The target is a DUF2917 domain-containing protein from Achromobacter.

Target sequence: MSFRLADGSTMLLKHALGVRIVCHAGTLWLSEYQRFDDSVLQAGDSITVGSDRDVVLSGLPDAQVALISQ

Starting antibody Fv, with the heavy chain (HC) and light chain (LC) each numbered sequentially: VH: EVQLVESGGGLVQPGGSLRLSCAASGYTDSGKITNWVRQAPGKGLEWVGMILRDSGFTRYNQKFKDRFTISVDKSKNTLYLQMNSLRAEDTAVYYCARSYRDSENTMKEYWGQGTLVTVSS VL: DIQMTQSPSSLSASVGDRVTITCRASKTIDNRLAWYQQKPGKAPKLLIYSANILASGVPSRFSGSGSGTDFTLTISSLQPEDFATYYCQQYSPGSHTFGQGTKVEIK

Here is the predicted structure of the unmutated complex.
């Protein structure tokens, strides 16, 4: 699934353990519920969600994002 | 052991410039945010901004955006805070801080000891 | 910008007292709130993050509560080493703000 997060837009992912999040363009800010340390993805970066905690994706300023189920 | 060391503080005249360094030792990791935080004598903590080491991506407290620049030299594992057009109110101890997760996935936060900048004629 | 307002600015307490410090955000920050302890001449030390999660190595007499805009740090039985200044911090993506601080002094 691919989509764009415009500046200031957010997306909430629930039950996303094992989902690979890919930033194709822009800057993607990733926050996990009950975590202090956020992740920031630039174009070409990816991260696989390591828990079932809620994940909030933010475009800062904007991002082109893909979610890949494993 | 993980350590952060700030340096480059000192006495500078109003309108002057100064570059602070934050050297990291004991590890290098990617994807983690490092913050600059300052504290004027007898006052509270104030967030200056942040940088992502790998890409040089930055965010700033809007109060400082026009005068302060955060950068990185990855080869030296060192971050910089360039401060221009300094004013008396910029007199403060400047800290760098970041988190690190150990092999047991335990989050730890590390602060340097700080470096003092005094802006005075 | 999100403002953080701490209360009180200072307090005097005795060893063994229960101490409560509050922090209010100008906008909802969900649970993205941290508490710090700072002693004179030292860098701040993280006590609590995510409003109520104790950082590693922090004594269990410290606890945090709240969500949204209203947050509380509690010290259940004040110890001599707890006389310090305490700060709350919001850490929303891309923008952080500290409260003004609360000085806890010996009575």
């Amino acid at each position: 699934m691919s989509f764009r997060l415009a500046d200031g837009s957010t997306m909430l992912l629930k039950h996303a353990l094992g989902v690979r999040i890919v930033c194709h363009a822009g800057t993607l800010w990733l926050s996990e519920y009950q975590r202090f340390d956020d992740s920031v993805l630039q174009a070409g970066d990816s991260i696989t969600v390591g828990s079932d905690r809620d994940v909030v994706l933010s475009g800062l300023p904007d991002a082109q994002v893909a979610l890949i189920s494993q | 052991e993980v350590q952060l060391v700030e340096s480059g503080g000192g006495l500078v005249q109003p309108g002057g410039s100064l570059r602070l360094s934050c050297a990291a030792s004991g590890y290098t990791d990617s994807g983690k945010i490092t913050n600059w935080v300052r504290q004027a004598p007898g006052k509270g903590l104030e967030w200056v901004g942040m940088i992502l080491r790998d890409s040089g991506f930055t965010r700033y407290n809007q109060k400082f955006k026009d005068r302060f620049t955060i950068s990185v030299d990855k080869s030296k594992n060192t971050l910089y805070l360039q401060m221009n057009s300094l004013r008396a109110e910029d007199t403060a101890v400047y800290y760098c801080a970041r988190s690190y997760r150990d092999s047991e996935n335990t989050m730890k936060e590390y602060w340097g000891q700080g470096t003092l900048v005094t802006v005075s004629s | 910008d999100i403002q953080m307002t701490q209360s009180p600015s200072s307090l005097s307490a005795s060893v063994g007292d229960r101490v409560t410090i509050t922090c209010r955000a100008s906008k909802t920050i969900d649970n993205r709130l941290a508490w710090y302890q700072q002693k004179p001449g030292k860098a701040p030390k993280l006590l609590i993050y995510s409003a109520n999660i104790l950082a590693s190595g922090v004594p269990s007499r410290f606890s945090g509560s709240g969500s949204g805009t209203d947050f509380t740090l509690t010290i259940s039985s004040l110890q001599p080493e707890d006389f310090a200044t305490y700060y709350c911090q919001q850490y929303s993506p891309g923008s952080h703000t500290f409260g003004q601080g609360t000085k806890v002094e010996i009575k």

All structures and effects on binding described here are computed predictions, not measurements.

## Mutant 1: HC 108 and LC 31

HC K108→R together with LC N31→D gives a poorer predicted binder, so the starting design remains the parent sequence. Neither residue at HC 108, in CDR-H3, holds a contact with the target. In CDR-L1, LC N31 rests against target Y33, whereas the aspartate only grazes Y33 and Q34. That looser fit may be the cost, although the substitutions are not tested separately.

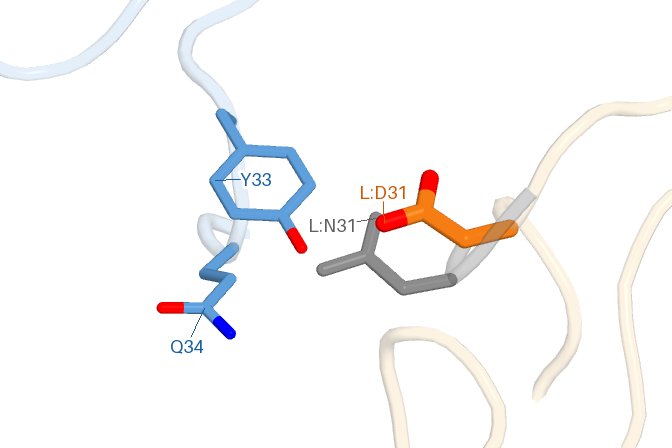
LC N31→D beside target Y33 and Q34, with the old side chain gray, the new one orange and target residues blue. The close-ups each come from a single predicted structure, whose polar contacts are dashed; the text follows the consensus of the predictions, so the two can differ.

## Mutant 2: HC 54

With HC D54→N, predicted affinity rises, and the substitution enters the parent sequence. This CDR-H2 position makes no lasting target contact before or after. The gains appear in CDR-H1: HC G31 forms a backbone-to-backbone hydrogen bond with target V40, and HC K32 bonds to the backbone of target D37 and D38, while HC I33 loses touch with V40. Removing the negative charge may help indirectly, by letting the neighboring loop settle against this acidic stretch.

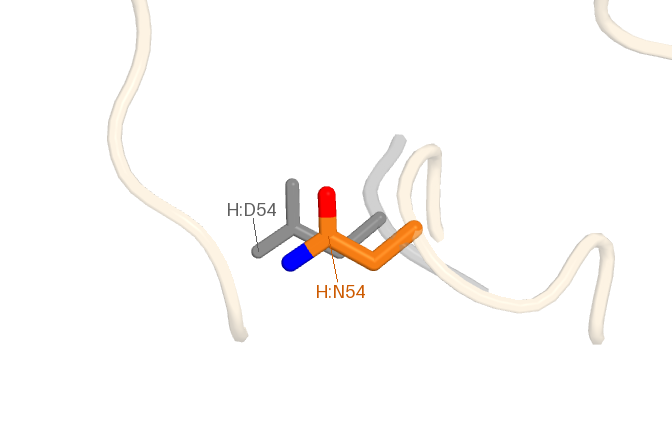
HC D54→N, with no target residue near enough to be drawn.

## Mutant 3: HC 105 and 109

Combining HC N105→G and HC E109→D in CDR-H3 makes predicted affinity fall, and neither is kept. The glycine gives up a faint contact with target R35, and the shorter aspartate no longer reaches target F36. HC R101 also stops resting against target D37. Either reduced packing around F36 or a more flexible loop could be responsible.

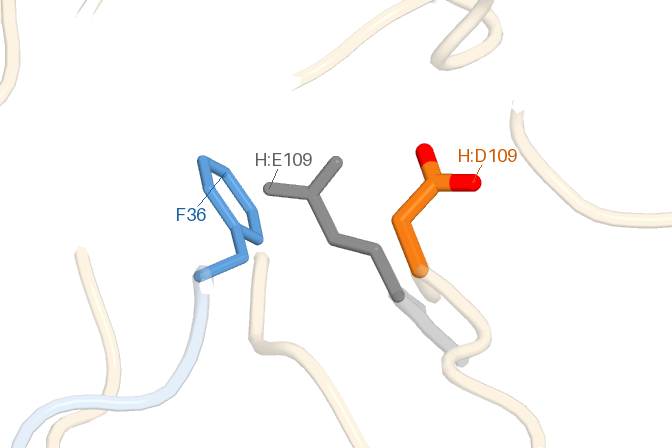
HC E109→D beside target F36.

## Mutant 4: HC 99 and 107

The mutant carrying HC S99→R and HC M107→D is predicted to bind more tightly and becomes the parent sequence. Both positions lie in CDR-H3. HC S99 only skims target F36 and D37, but the long arginine lies against both and hydrogen-bonds to the F36 backbone. HC M107 offers only packing against these same residues, whereas the aspartate forms a salt bridge with target R35 and also bonds to the F36 backbone.

Nearby, HC R101 gains a salt bridge to target E32 and the HC N105 backbone bonds to target R35, although HC K32 loses its bonds to the target backbone. A target loop bearing both charges plausibly suits a binder loop with complementary ones, but this mutant cannot apportion the gain between the substitutions.

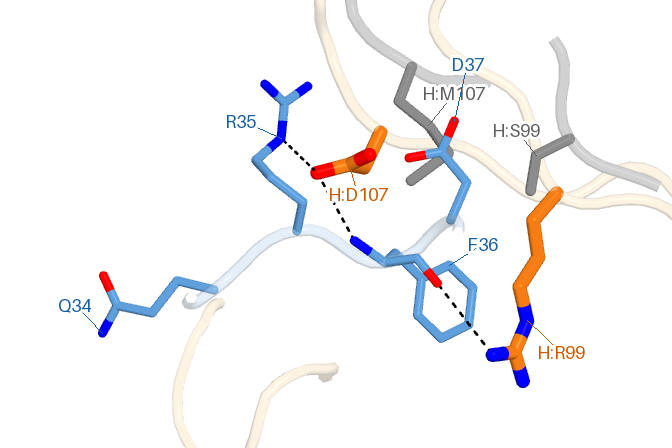
HC M107→D and HC S99→R with target Q34, R35, F36 and D37.

## Mutant 5: LC 92

LC S92→F is predicted to bind more weakly than the parent sequence and is dropped. The serine, in CDR-L3, stays clear of the target, while the phenylalanine reaches target V56. However, HC R99 loses its bond to the target F36 backbone, and HC R101 loses its salt bridge to target E32 and its packing against D37. The added bulk may shift the target away from CDR-H3.

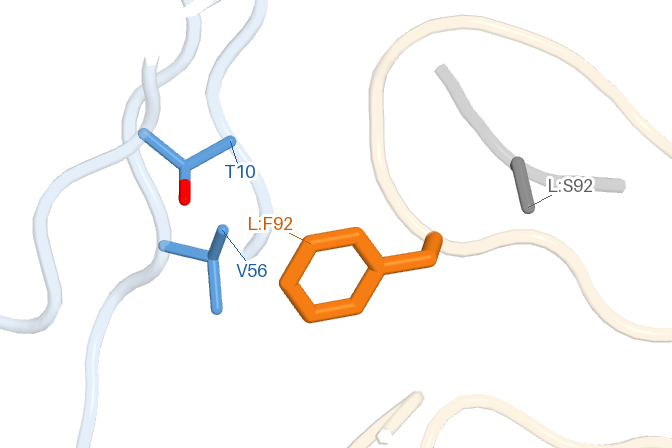
LC S92→F with target T10 and V56.

## Mutant 6: LC 50

Predicted affinity is essentially unchanged by LC S50→T, so serine stays. Both residues sit against target Q34 from CDR-L2, suggesting room for an extra methyl group. The hydrogen bond from HC R99 to the target F36 backbone disappears without evident cost.

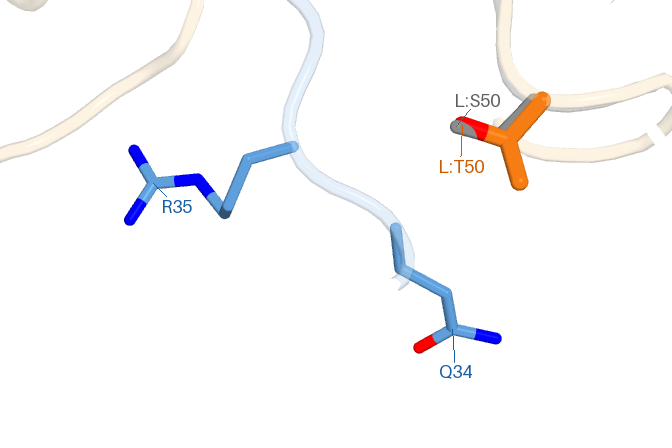
LC S50→T beside target Q34 and R35.

## Mutant 7: LC 30

LC D30→Y makes a poorer predicted binder and is not retained. The CDR-L1 aspartate has no persistent target contact, and the tyrosine merely brushes target T10. The contacts do not explain the decline.

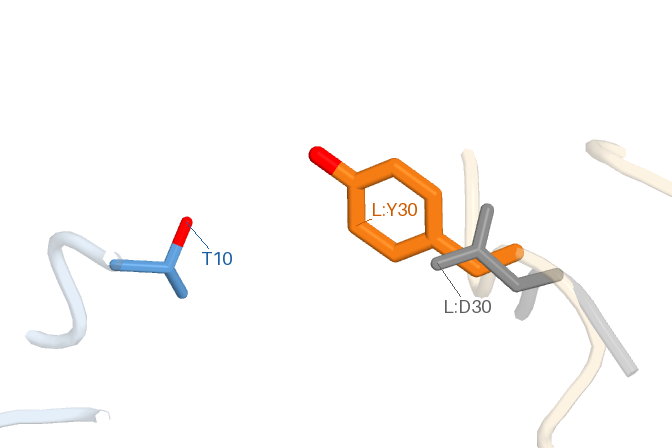
LC D30→Y near target T10.

## Mutant 8: HC 100

HC Y100→L is predicted to bind about as well as the parent sequence, which stands. Tyrosine and leucine alike only graze target D37, so the ring at this CDR-H3 position seems to add little. HC R99 again lets go of the target F36 backbone with no clear penalty.

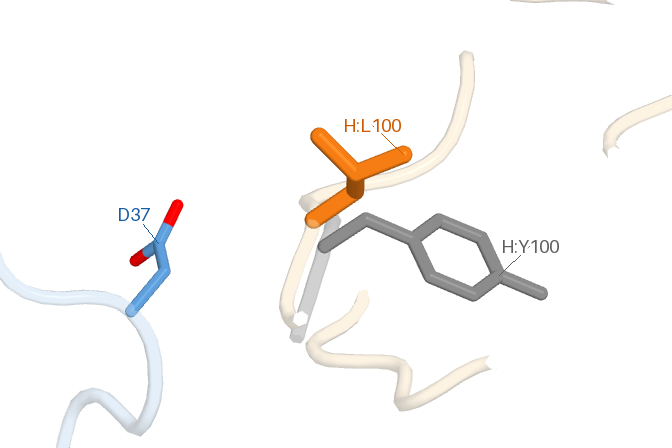
HC Y100→L near target D37.

## Mutant 9: LC 93

With LC P93→V, predicted affinity holds roughly level, and proline is retained. Valine preserves the CDR-L3 contacts with target W29 and S58 and adds L60, while the bond between HC R99 and the target F36 backbone is lost. Either compact nonpolar side chain appears to suit this patch.

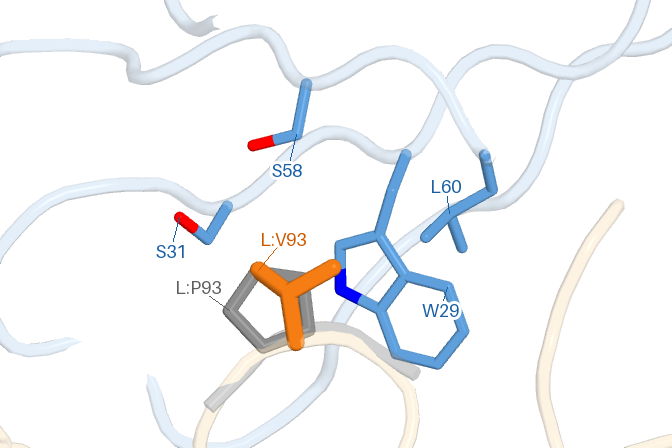
LC P93→V with target W29, S31, S58 and L60.

## Mutant 10: HC 107

Predicted affinity falls with HC D107→E, so aspartate stays. Glutamate keeps the salt bridge to target R35 and the bond to the F36 backbone, but its neighbors suffer: HC R101 loses its packing and salt bridge with target D37, and the HC N105 backbone releases R35. The extra methylene probably holds CDR-H3 at a less favorable spacing.

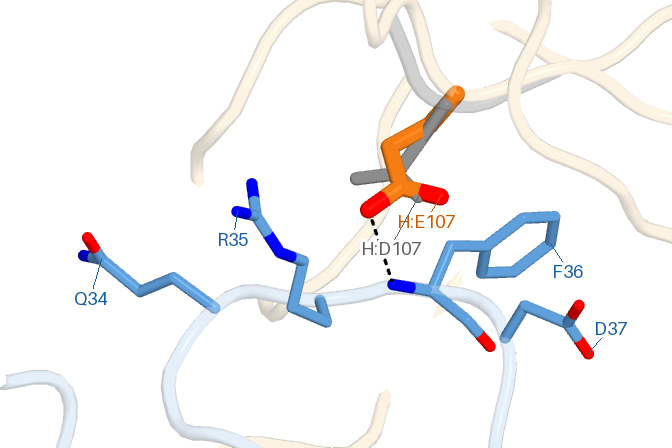
HC D107→E with target Q34, R35, F36 and D37.

## Mutant 11: HC 55 and LC 92

Pairing HC S55→T with LC S92→F yields a poorer predicted binder, and both are set aside. In CDR-H2, threonine meets target Q42 just as serine does. LC F92 adds contacts with target T10 and V56, but HC R101 loses its salt bridges to target E32 and D37, and LC D30 approaches the like-charged target D54. The resemblance to mutant 5 points to the phenylalanine, leaving the threonine's effect uncertain.

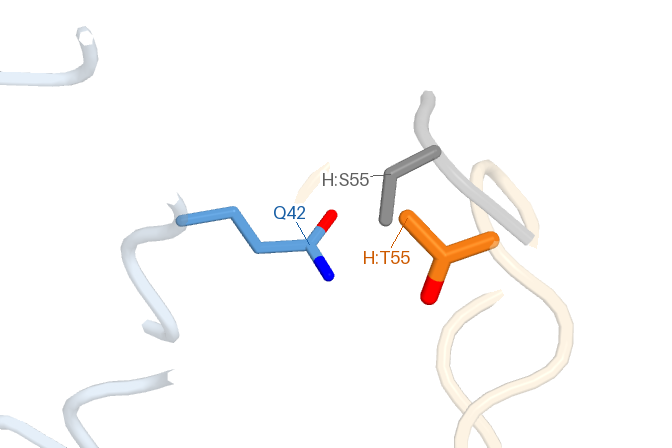
HC S55→T beside target Q42.

## Mutant 12: HC 50 and 99

When HC M50→V accompanies HC R99→W, predicted affinity falls steeply, and the parent sequence is kept. The CDR-H2 methionine lies against target W29, which the shorter valine scarcely reaches. Tryptophan still covers target F36 and D37, but it loses the bond to the F36 backbone and brings no positive charge to D37. Either substitution, or both, could account for the drop.

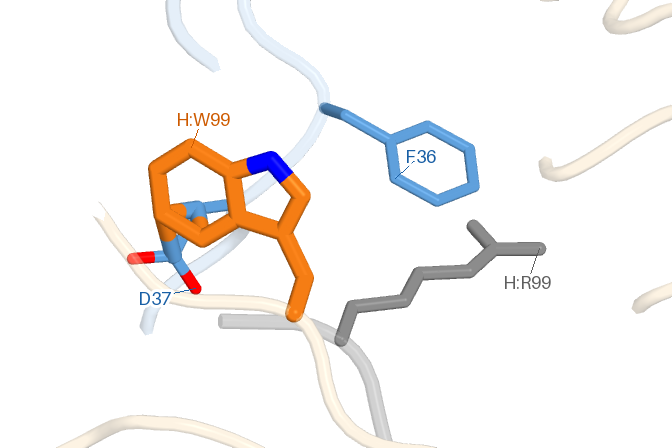
HC R99→W with target F36 and D37.

## Mutant 13: LC 50

LC S50→Q is predicted to bind far more weakly and is discarded. Where serine simply touches target Q34, glutamine contacts Y33 as well and hydrogen-bonds to the backbone of E32, Q34 and R35. These richer contacts do not explain the result. One possibility is that fitting and desolvating a longer amide against this loop costs more than the bonds return.

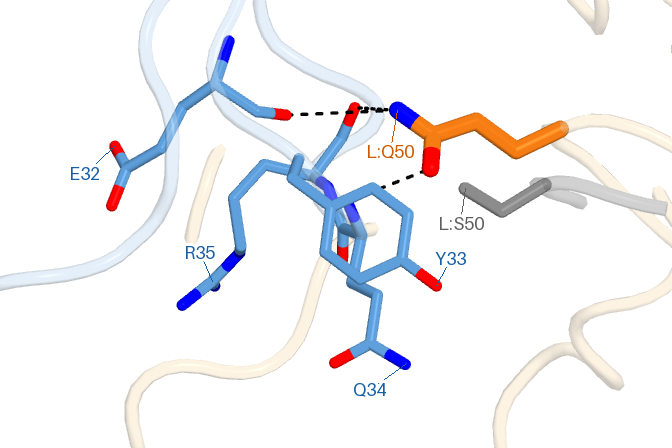
LC S50→Q with target E32, Y33, Q34 and R35.

## Mutant 14: LC 50 and 94

LC S50→N plus LC G94→M produces a much poorer predicted binder, and neither goes forward. Asparagine trades the contact with target Q34 for a bond to the R35 backbone. In CDR-L3, glycine lightly touches target W29 and L60, and methionine only L60. HC R99 also loses its bond to the target F36 backbone. An amide at LC 50 may again fit badly, though replacing a flexible glycine could matter too.

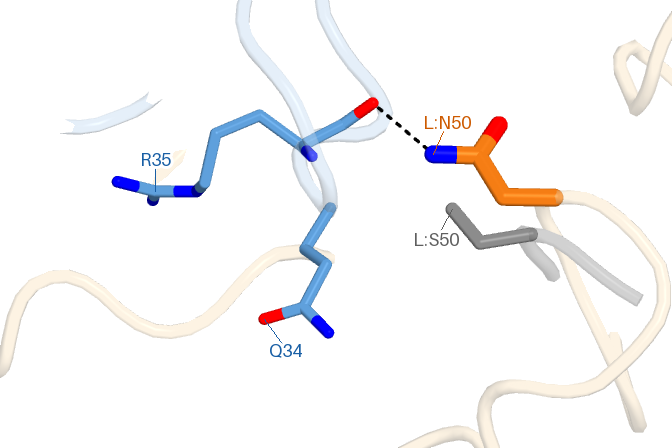
LC S50→N beside target Q34 and R35.

## Mutant 15: HC 52 and LC 32

HC L52→S with LC R32→K leaves predicted affinity about where it is, and the parent sequence is unaltered. In CDR-H2, serine still meets target V40 despite its smaller size. In CDR-L1, lysine preserves the salt bridge to target D38 and adds a hydrogen bond to S31. Both positions look tolerant, unless opposing effects cancel.

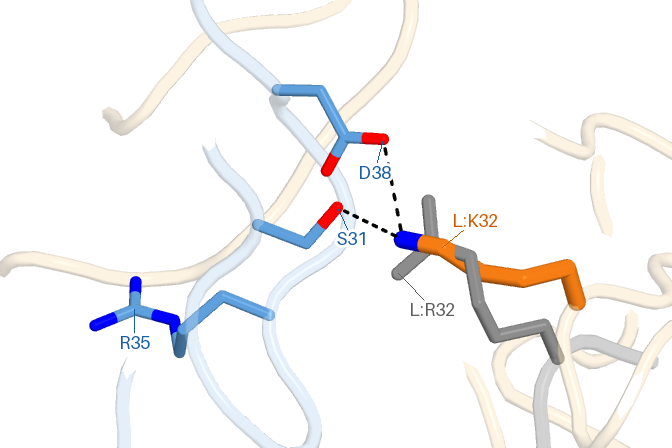
LC R32→K with target S31, R35 and D38.

## Mutant 16: HC 99

Predicted affinity falls sharply with HC R99→Y, so arginine stays. Tyrosine lies against target F36 and D37 without the backbone hydrogen bond, and HC R101 loses its salt bridges to target E32 and D37. Since mutants 6, 8 and 9 shed that hydrogen bond harmlessly, the likelier problem, shared with tryptophan, is a rigid neutral ring replacing a flexible cation beside D37.

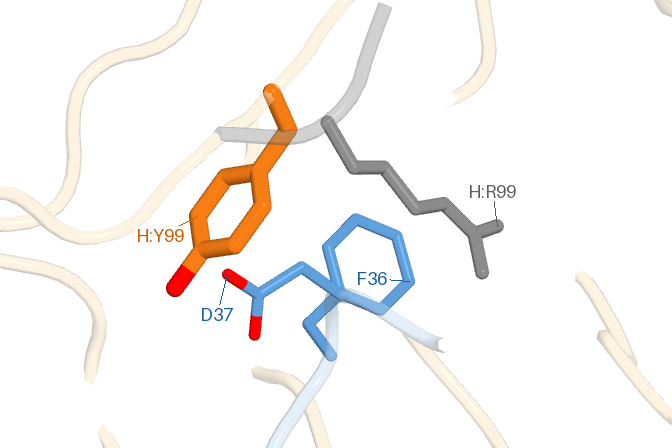
HC R99→Y with target F36 and D37.

## Mutant 17: HC 33 and 105

The combination of HC I33→M and HC N105→W is predicted to bind much more weakly and is not adopted. Methionine keeps the CDR-H1 contacts with target W29 and V40, and the backbone at HC 105 still bonds to target R35. The contacts offer no explanation, and neither substitution can be singled out.

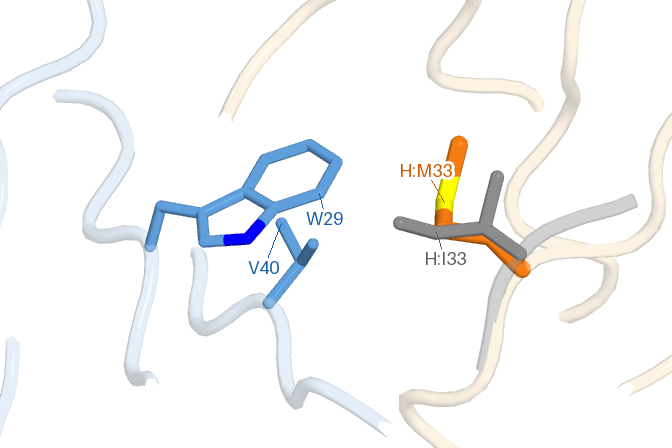
HC I33→M with target W29 and V40.

## Mutant 18: HC 107

HC D107→H is a far poorer predicted binder, and aspartate is retained. Histidine remains against target R35 and F36 but forms neither the salt bridge nor the backbone hydrogen bond. Around it, HC R99 parts from target D37, HC R101 from target E32, and HC N105 from target R35. Taken with the glutamate result, this suggests that both charge and length matter here.

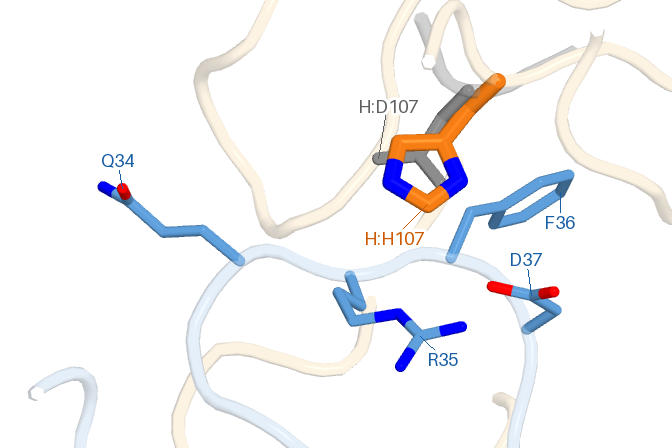
HC D107→H with target Q34, R35, F36 and D37.

## The resulting design

The best design is mutant 4, which carries HC D54→N, HC S99→R and HC M107→D with the LC unchanged. It is predicted to bind far more tightly than the starting design, and its interface is modelled with confidence.

Final sequence: VH: EVQLVESGGGLVQPGGSLRLSCAASGYTDSGKITNWVRQAPGKGLEWVGMILRNSGFTRYNQKFKDRFTISVDKSKNTLYLQMNSLRAEDTAVYYCARRYRDSENTDKEYWGQGTLVTVSS VL: DIQMTQSPSSLSASVGDRVTITCRASKTIDNRLAWYQQKPGKAPKLLIYSANILASGVPSRFSGSGSGTDFTLTISSLQPEDFATYYCQQYSPGSHTFGQGTKVEIK

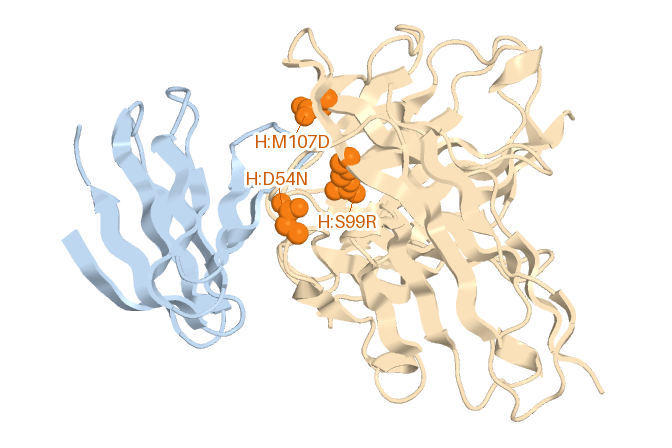
The final complex, with the target pale blue, the binder pale orange and side chains that differ from the start as orange spheres.

## What the target wants

The predictions favor a CDR-H3 that complements the charges of target E32 through D37. That means arginine at HC 99 beside target F36 and D37, a short carboxylate at HC 107 facing target R35, and HC R101 placed to bridge target E32 and D37. Away from direct contact, neutral asparagine is preferred to aspartate at HC 54.

In the favored model, target F36 is also surrounded by HC E109 and LC A34, L46, Y49 and Y91. The strand surface around target W29 and V40 meets nonpolar HC I33, M50 and F57, with proline or valine at LC 93. A small serine or threonine suits LC 50 against target Q34, and either arginine or lysine at LC 32 can pair with target D38.

The predictions argue against aromatic rings at HC 99, LC 30 and LC 92, glutamate or histidine at HC 107, and glutamine, perhaps also asparagine, at LC 50. Extra contacts alone are a poor guide, especially when they come at the expense of the CDR-H3 salt bridges.